# Fitting a nanobody to aphid SRP9

This site on the signal recognition particle 9 kDa protein (SRP9) from Aphidinae is a largely helical surface where hydrophobic, polar and charged side chains lie close together. A binder must cover the greasy patches without leaving their polar neighbours stranded from both water and bonding partners.

Target sequence: MYLKTWKEFETASYNLLLKDPTRVRCTMKYCHSESTVQLKVTDDISCLQFKTSDIQNVKKIEVFYATIMKQITSNEL

Starting nanobody: QVQLQESGGGLVQAGGSLRLSCVASGRISSDRSAVWFRQAPGKERKFVAAIRRSRTIYAESVKGRFTISRDNAKNTVHLQMNSLKPEDTAVYYCHSVDDDPSDNYWGKGTQVTVSS

Modelled complex:
Amino acid sequence: MYLKTWKEFETASYNLLLKDPTRVRCTMKYCHSESTVQLKVTDDISCLQFKTSDIQNVKKIEVFYATIMKQITSNEL
Amino acid sequence: QVQLQESGGGLVQAGGSLRLSCVASGRISSDRSAVWFRQAPGKERKFVAAIRRSRTIYAESVKGRFTISRDNAKNTVHLQMNSLKPEDTAVYYCHSVDDDPSDNYWGKGTQVTVSS
């Protein structure tokens, strides 16, 4: 399911993580030819996707990705 | 229809503490996620912390300093903010979401100002 806004995608993604972080995967793809970034967050039941060509979104996407990947891969020390 | 009301903001010196509260005006299931965001002047809203039941997620910039908690009996979510820095100055917004991304609620915000 593609979400129309970053806030909807971000909050839906955190909701999936909070339900069961051990089932969540996140991928980020950059298509250079289209100058677009695509994010996917899934727990194999729900699939959340966000796509943007707006360069102003890139930095917040990087911060989000780092946060999510820490939760997915982290042994919280 | 549920409305969220934030409180507990104010002016505080660097190194100080504040405790924010977010009260829901209607019945909210404990299975919903509660999220704190903040927005500095001229910036977009940024994630701070989220909670659902016993699990929490923190933005790296606040981890170890901020604690999110929920009091289900009072329909209230808290954000305890310690070791505050001028960079924490923002309007703080409370947000509630469930498995339907379109079924979400936002508060009106509370101002936090941290002076050096």

All structures and binding effects here come from computation, not experiment. Each step mutates the parent, the best design so far, which is replaced only when a variant improves on it. Numbering is sequential along each chain, and residues belong to the binder unless marked as the target's.

## Step 1: D99G

What happens when Asp99 in CDR3 becomes glycine?

Prediction: The mutation is expected to hurt. Asp99 forms a hydrogen bond with target Asn15 and a salt bridge with target Lys19. Glycine only grazes them, so the lost polar pairing probably explains the cost.

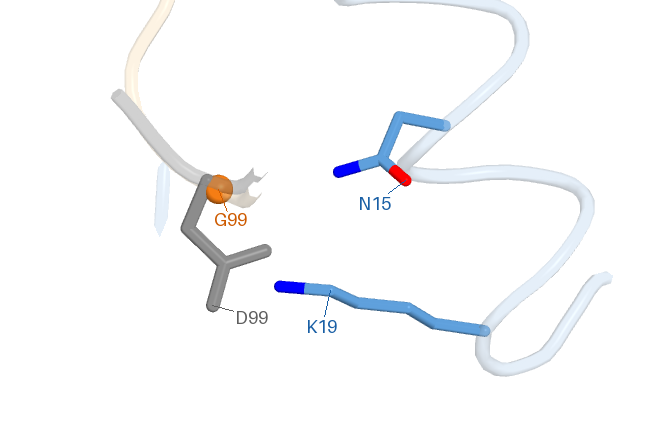
D99G beside target Asn15 and Lys19, with the old side chain gray, the new residue orange and the target blue. The close-ups each come from a single predicted structure, whose polar contacts are dashed; some don't hold up in repeat predictions, and the text doesn't count them.

## Step 2: H95D

How does aspartate fare in place of His95 in CDR3?

Prediction: It should strengthen binding, and H95D joins the parent. Histidine rests against target Thr11, whereas aspartate only brushes target Thr11 and Lys7. A negative charge near that lysine may be favorable, although no salt bridge appears here.

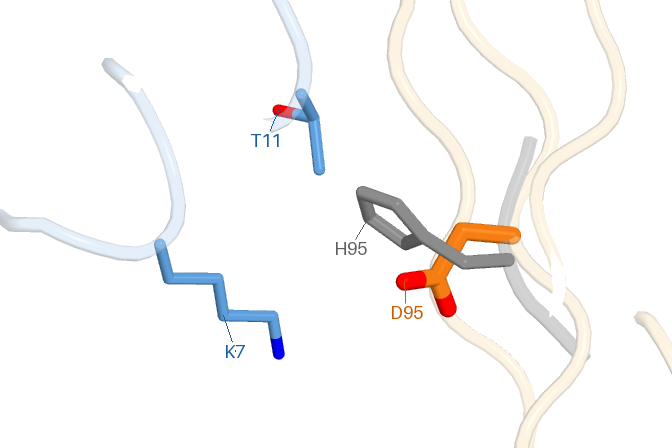
H95D with target Lys7 and Thr11.

## Step 3: R55W and V97G

What if CDR2 takes tryptophan at 55 while CDR3 takes glycine at 97?

Prediction: The pair is expected to hurt badly. Arg55 hydrogen-bonds to the backbone of target Leu18 and Lys19, and Val97 lies against target Thr11 and Asn15. The variant cannot be placed reliably on the target, so its contacts are unknown, and neither mutation can be singled out.

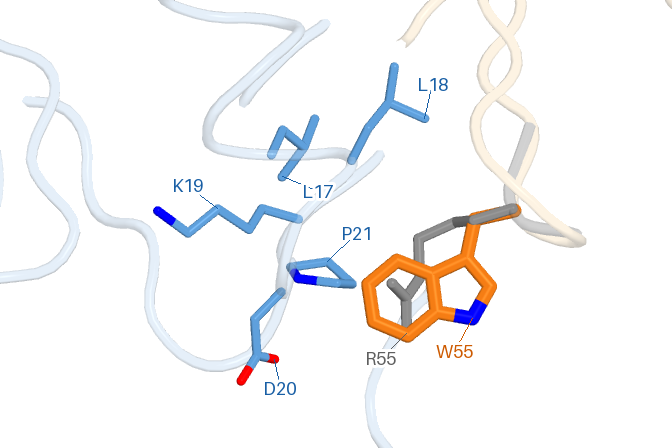
R55W beside target Leu17 through Pro21.

## Step 4: R55L

Can leucine stand in for Arg55?

Prediction: Binding is predicted to weaken. Leucine still touches target Leu18 and Pro21, but its side chain cannot donate hydrogen bonds to the target backbone. Arginine's polar tip therefore seems to matter.

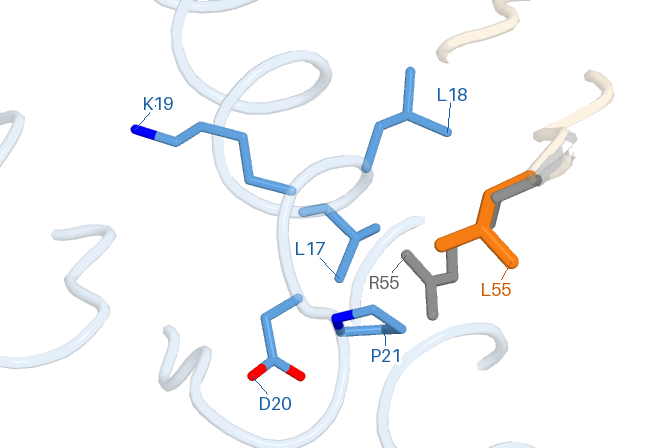
R55L beside target Leu17 through Pro21.

## Step 5: D99F

What does phenylalanine do in place of Asp99?

Prediction: It is expected to be very harmful. The ring finds target Leu16 and Leu48 but gives up the bonds to target Asn15 and Lys19, as glycine did. Hydrophobic contact apparently cannot repay that loss.

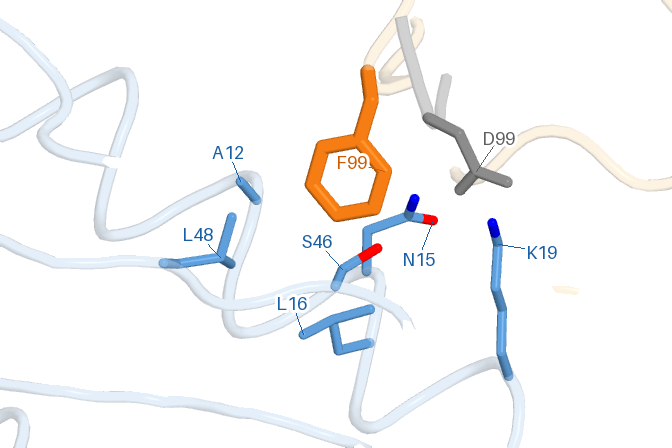
D99F among target Asn15, Leu16, Lys19 and Leu48.

## Step 6: Y58F and D103S

What follows when Tyr58 in CDR2 becomes phenylalanine and Asp103 in CDR3 becomes serine?

Prediction: Together they are expected to help, and both are carried forward. Either ring at 58 only skims target Gln71, and position 103 has no lasting contact before or after. Pro101 regains a contact with target Leu3, lost in step 2, but the contacts offer no clear explanation or way to divide the credit.

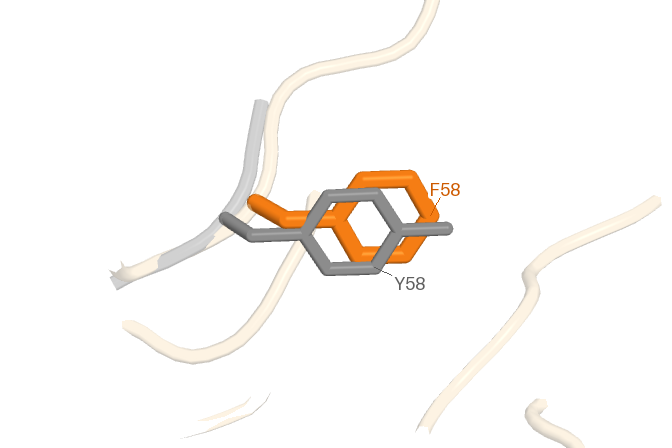
Y58F, with no target residue near enough to draw.

## Step 7: R52V and P101D

Does the interface accept valine for Arg52 in CDR2 plus aspartate for Pro101 in CDR3?

Prediction: Binding is predicted to weaken greatly. In the parent, Arg52 leans on target Leu18 and Lys19, and Pro101 on target Met1 and Leu3. Putting a charge beside that last, hydrophobic pair could be costly, but the variant has no dependable modelled arrangement, and either mutation may be responsible.

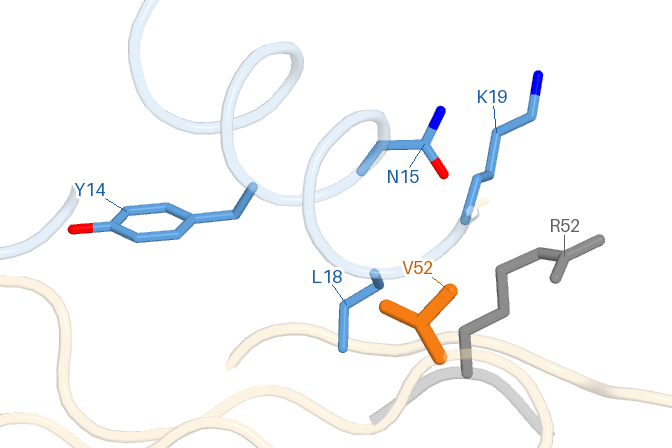
R52V laid onto the parent's pose, near target Tyr14, Asn15, Leu18 and Lys19.

## Step 8: S33F

What if Ser33 in CDR1 grows into phenylalanine?

Prediction: This is expected to hurt considerably. The ring reaches target Thr11, Tyr14, Asn15 and Leu18, but serine's hydrogen bond to target Asn15 disappears. Framework residues Phe37 and Phe47 also shift their contacts, suggesting that the bulk disturbs the wider fit.

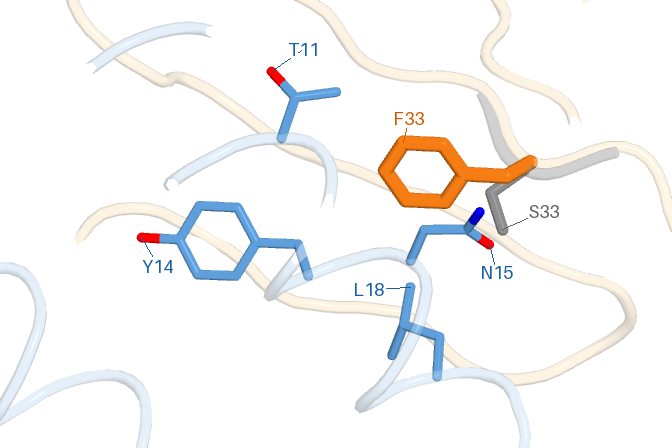
S33F among target Thr11, Tyr14, Asn15 and Leu18.

## Step 9: T56I

How does isoleucine compare with Thr56 in CDR2?

Prediction: The swap is predicted to be harmless but no real help, so the parent stays. Both residues scarcely reach target Leu18, which probably leaves the added hydrophobic surface little to cover.

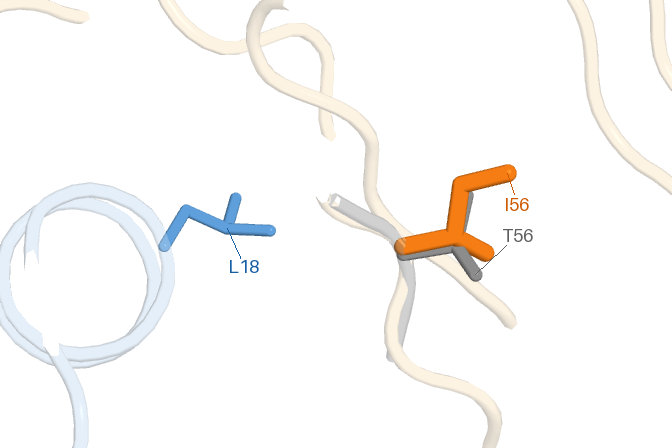
T56I near target Leu18.

## Step 10: R52N

What comes of shortening Arg52 to asparagine?

Prediction: The mutation is expected to strengthen binding and enters the parent. Asparagine keeps the contact with target Leu18 and drops the one with target Lys19, plausibly easing repulsion between positive charges. Elsewhere, Val35 settles against target Thr11, and Glu44 against target Lys59 and Lys60.

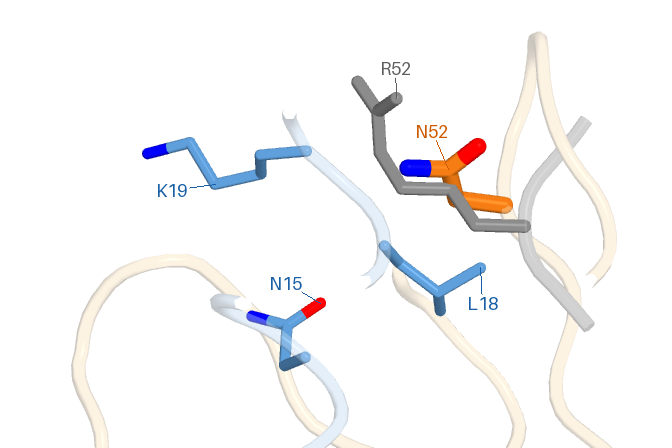
R52N with target Asn15, Leu18 and Lys19.

## Step 11: I57L

Does it matter if Ile57 in CDR2 becomes leucine?

Prediction: Binding is expected to stay about the same, and isoleucine is retained. Both isomers cover target Leu17 and Leu18, so this hydrophobic patch seems to tolerate either branching pattern.

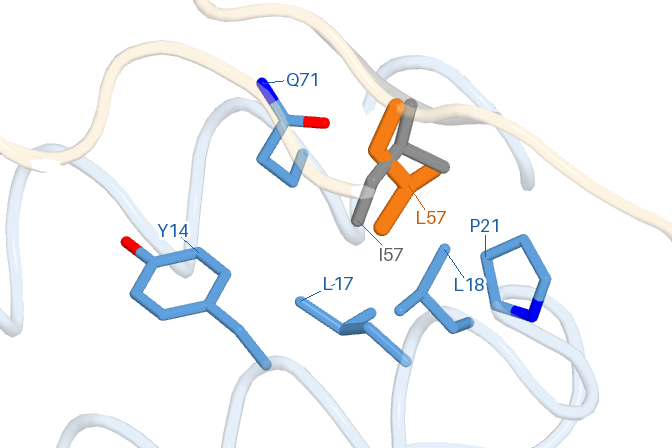
I57L with target Tyr14, Leu17, Leu18, Pro21 and Gln71.

## Step 12: S33A

What is the effect of trimming Ser33 to alanine?

Prediction: It is predicted to be harmful. Alanine touches target Asn15 but lacks the hydroxyl that bonded to it. Asp95 gains a salt bridge to target Lys7 while Glu44 loses one to target Lys60. Small size alone appears insufficient at 33.

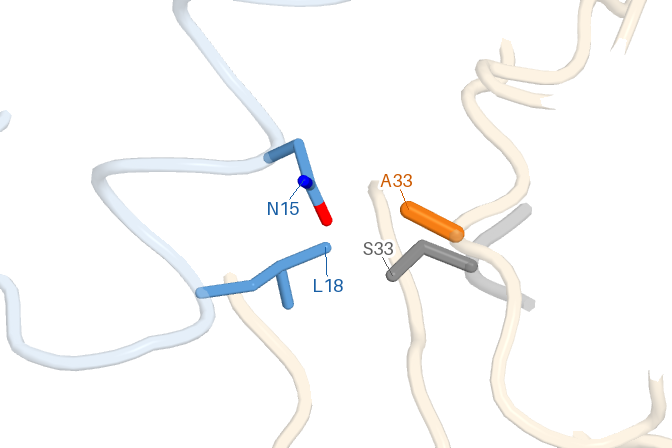
S33A beside target Asn15 and Leu18.

## Step 13: S33K

Could lysine serve in place of Ser33?

Prediction: Weaker binding is expected. Although lysine can donate hydrogen bonds, it hardly meets target Asn15. All three replacements lose serine's bond, which suggests that the polar group needs a short reach.

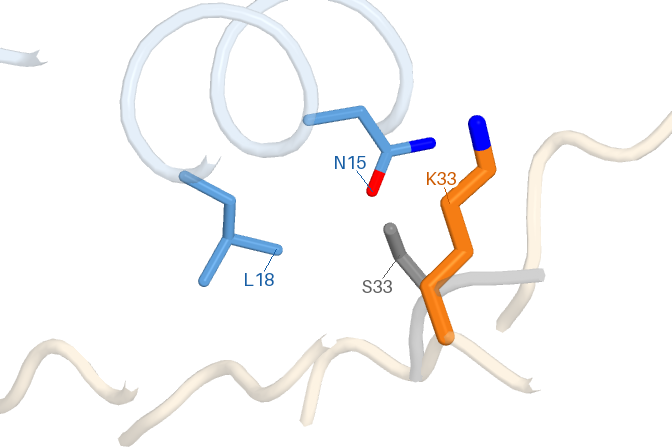
S33K beside target Asn15 and Leu18.

## Step 14: R32Y and V97Y

What if tyrosine replaces both Arg32 in CDR1 and Val97 in CDR3?

Prediction: The combination is expected to hurt severely. Neither residue at 32 holds a target contact. Tyr97 adds target Ala12 to valine's contacts, but the framework loses the Glu44 salt bridge to target Lys60 and the Arg45 hydrogen bond to target Thr11.

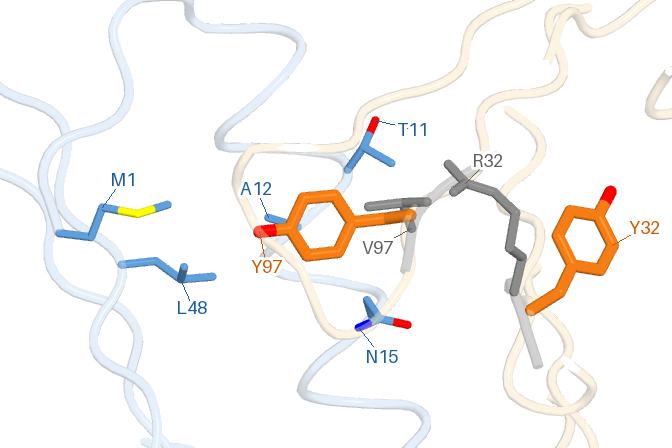
V97Y and R32Y with target Met1, Thr11, Ala12, Asn15 and Leu48.

## Step 15: V97Y

How does V97Y fare alone?

Prediction: It is predicted to weaken binding, though less than the pair. Tyrosine again reaches target Ala12, while Phe37 and Arg45 lose their hold on target Thr11, perhaps through crowding. The comparison implies that R32Y added a cost despite having no steady contact.

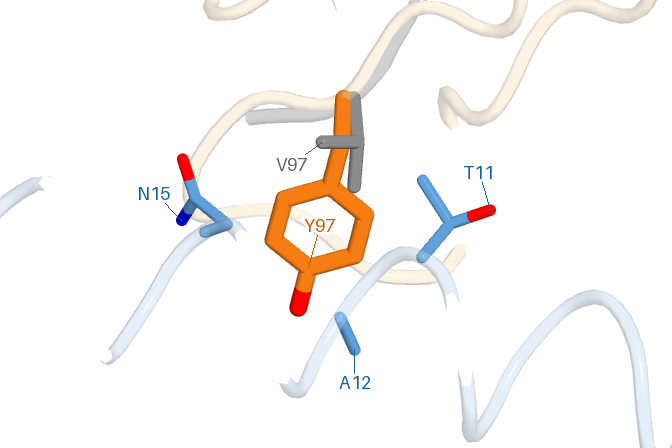
V97Y against target Thr11, Ala12 and Asn15.

## Step 16: I57L and V97Y

What happens when I57L accompanies V97Y?

Prediction: The pair is expected to hurt relative to the parent. Leu57 preserves isoleucine's contacts, but Tyr97 trades target Thr11 for Ala12, and the Asp98 backbone loses its hydrogen bond to target Asn15. The single mutations point to tyrosine as the likely cause.

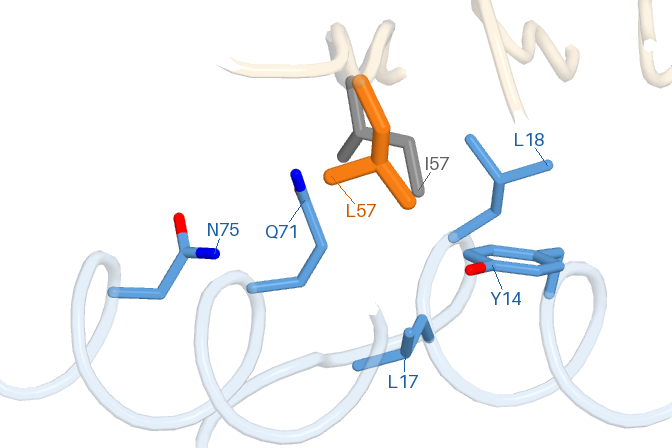
I57L with target Tyr14, Leu17, Leu18, Gln71 and Asn75.

## Step 17: D95G and P101S

How does CDR3 respond to glycine at 95 and serine at 101?

Prediction: Much weaker binding is expected. Glycine removes the hydrogen bond that Asp95 makes to target Thr11 in this parent. Serine abandons proline's contacts with target Met1, Leu3 and Leu48, instead touching target Ala12 and bonding to target Asn15. Both mutations may also loosen the loop, and their effects cannot be separated.

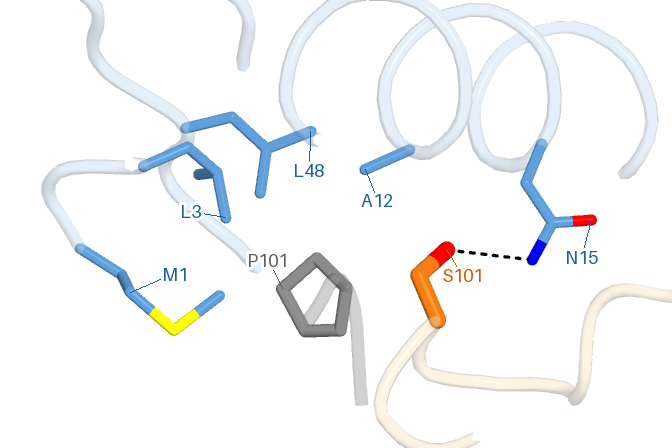
P101S among target Met1, Leu3, Ala12, Asn15 and Leu48.

## The final design: R52N, Y58F, H95D and D103S

The best design comes from step 10 and is predicted to bind far better than the start, with a confidently modelled interface.

Final sequence: QVQLQESGGGLVQAGGSLRLSCVASGRISSDRSAVWFRQAPGKERKFVAAINRSRTIFAESVKGRFTISRDNAKNTVHLQMNSLKPEDTAVYYCDSVDDDPSSNYWGKGTQVTVSS

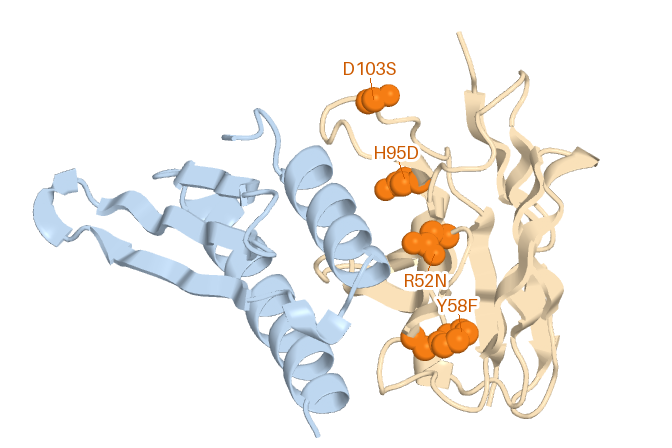
The final complex, with the target pale blue, the binder pale orange and side chains that differ from the start as orange spheres.

## What this target wants

The predictions favor well-placed polar groups around target Asn15 and Lys19: a small hydroxyl at binder position 33, a carboxylate at 99, and arginine at 55 to bond with the target backbone. They also prefer asparagine to arginine at 52, and aspartate to histidine at 95.

Hydrophobic contacts carry much of the remaining modelled interface. Isoleucine or leucine at 57 covers target Leu17 and Leu18, compact Val97 fits against target Thr11 and Asn15, and Pro101, never mutated alone, meets target Met1, Leu3 and Leu48. In the unmutated framework, Phe37 and Phe47 contact target Tyr14, while Glu44 and Arg45 pair with target Lys60 and Glu10, respectively.

The predictions disfavor aromatic bulk at 33, 97 and 99, and especially giving up an existing hydrogen bond or salt bridge for extra contact surface.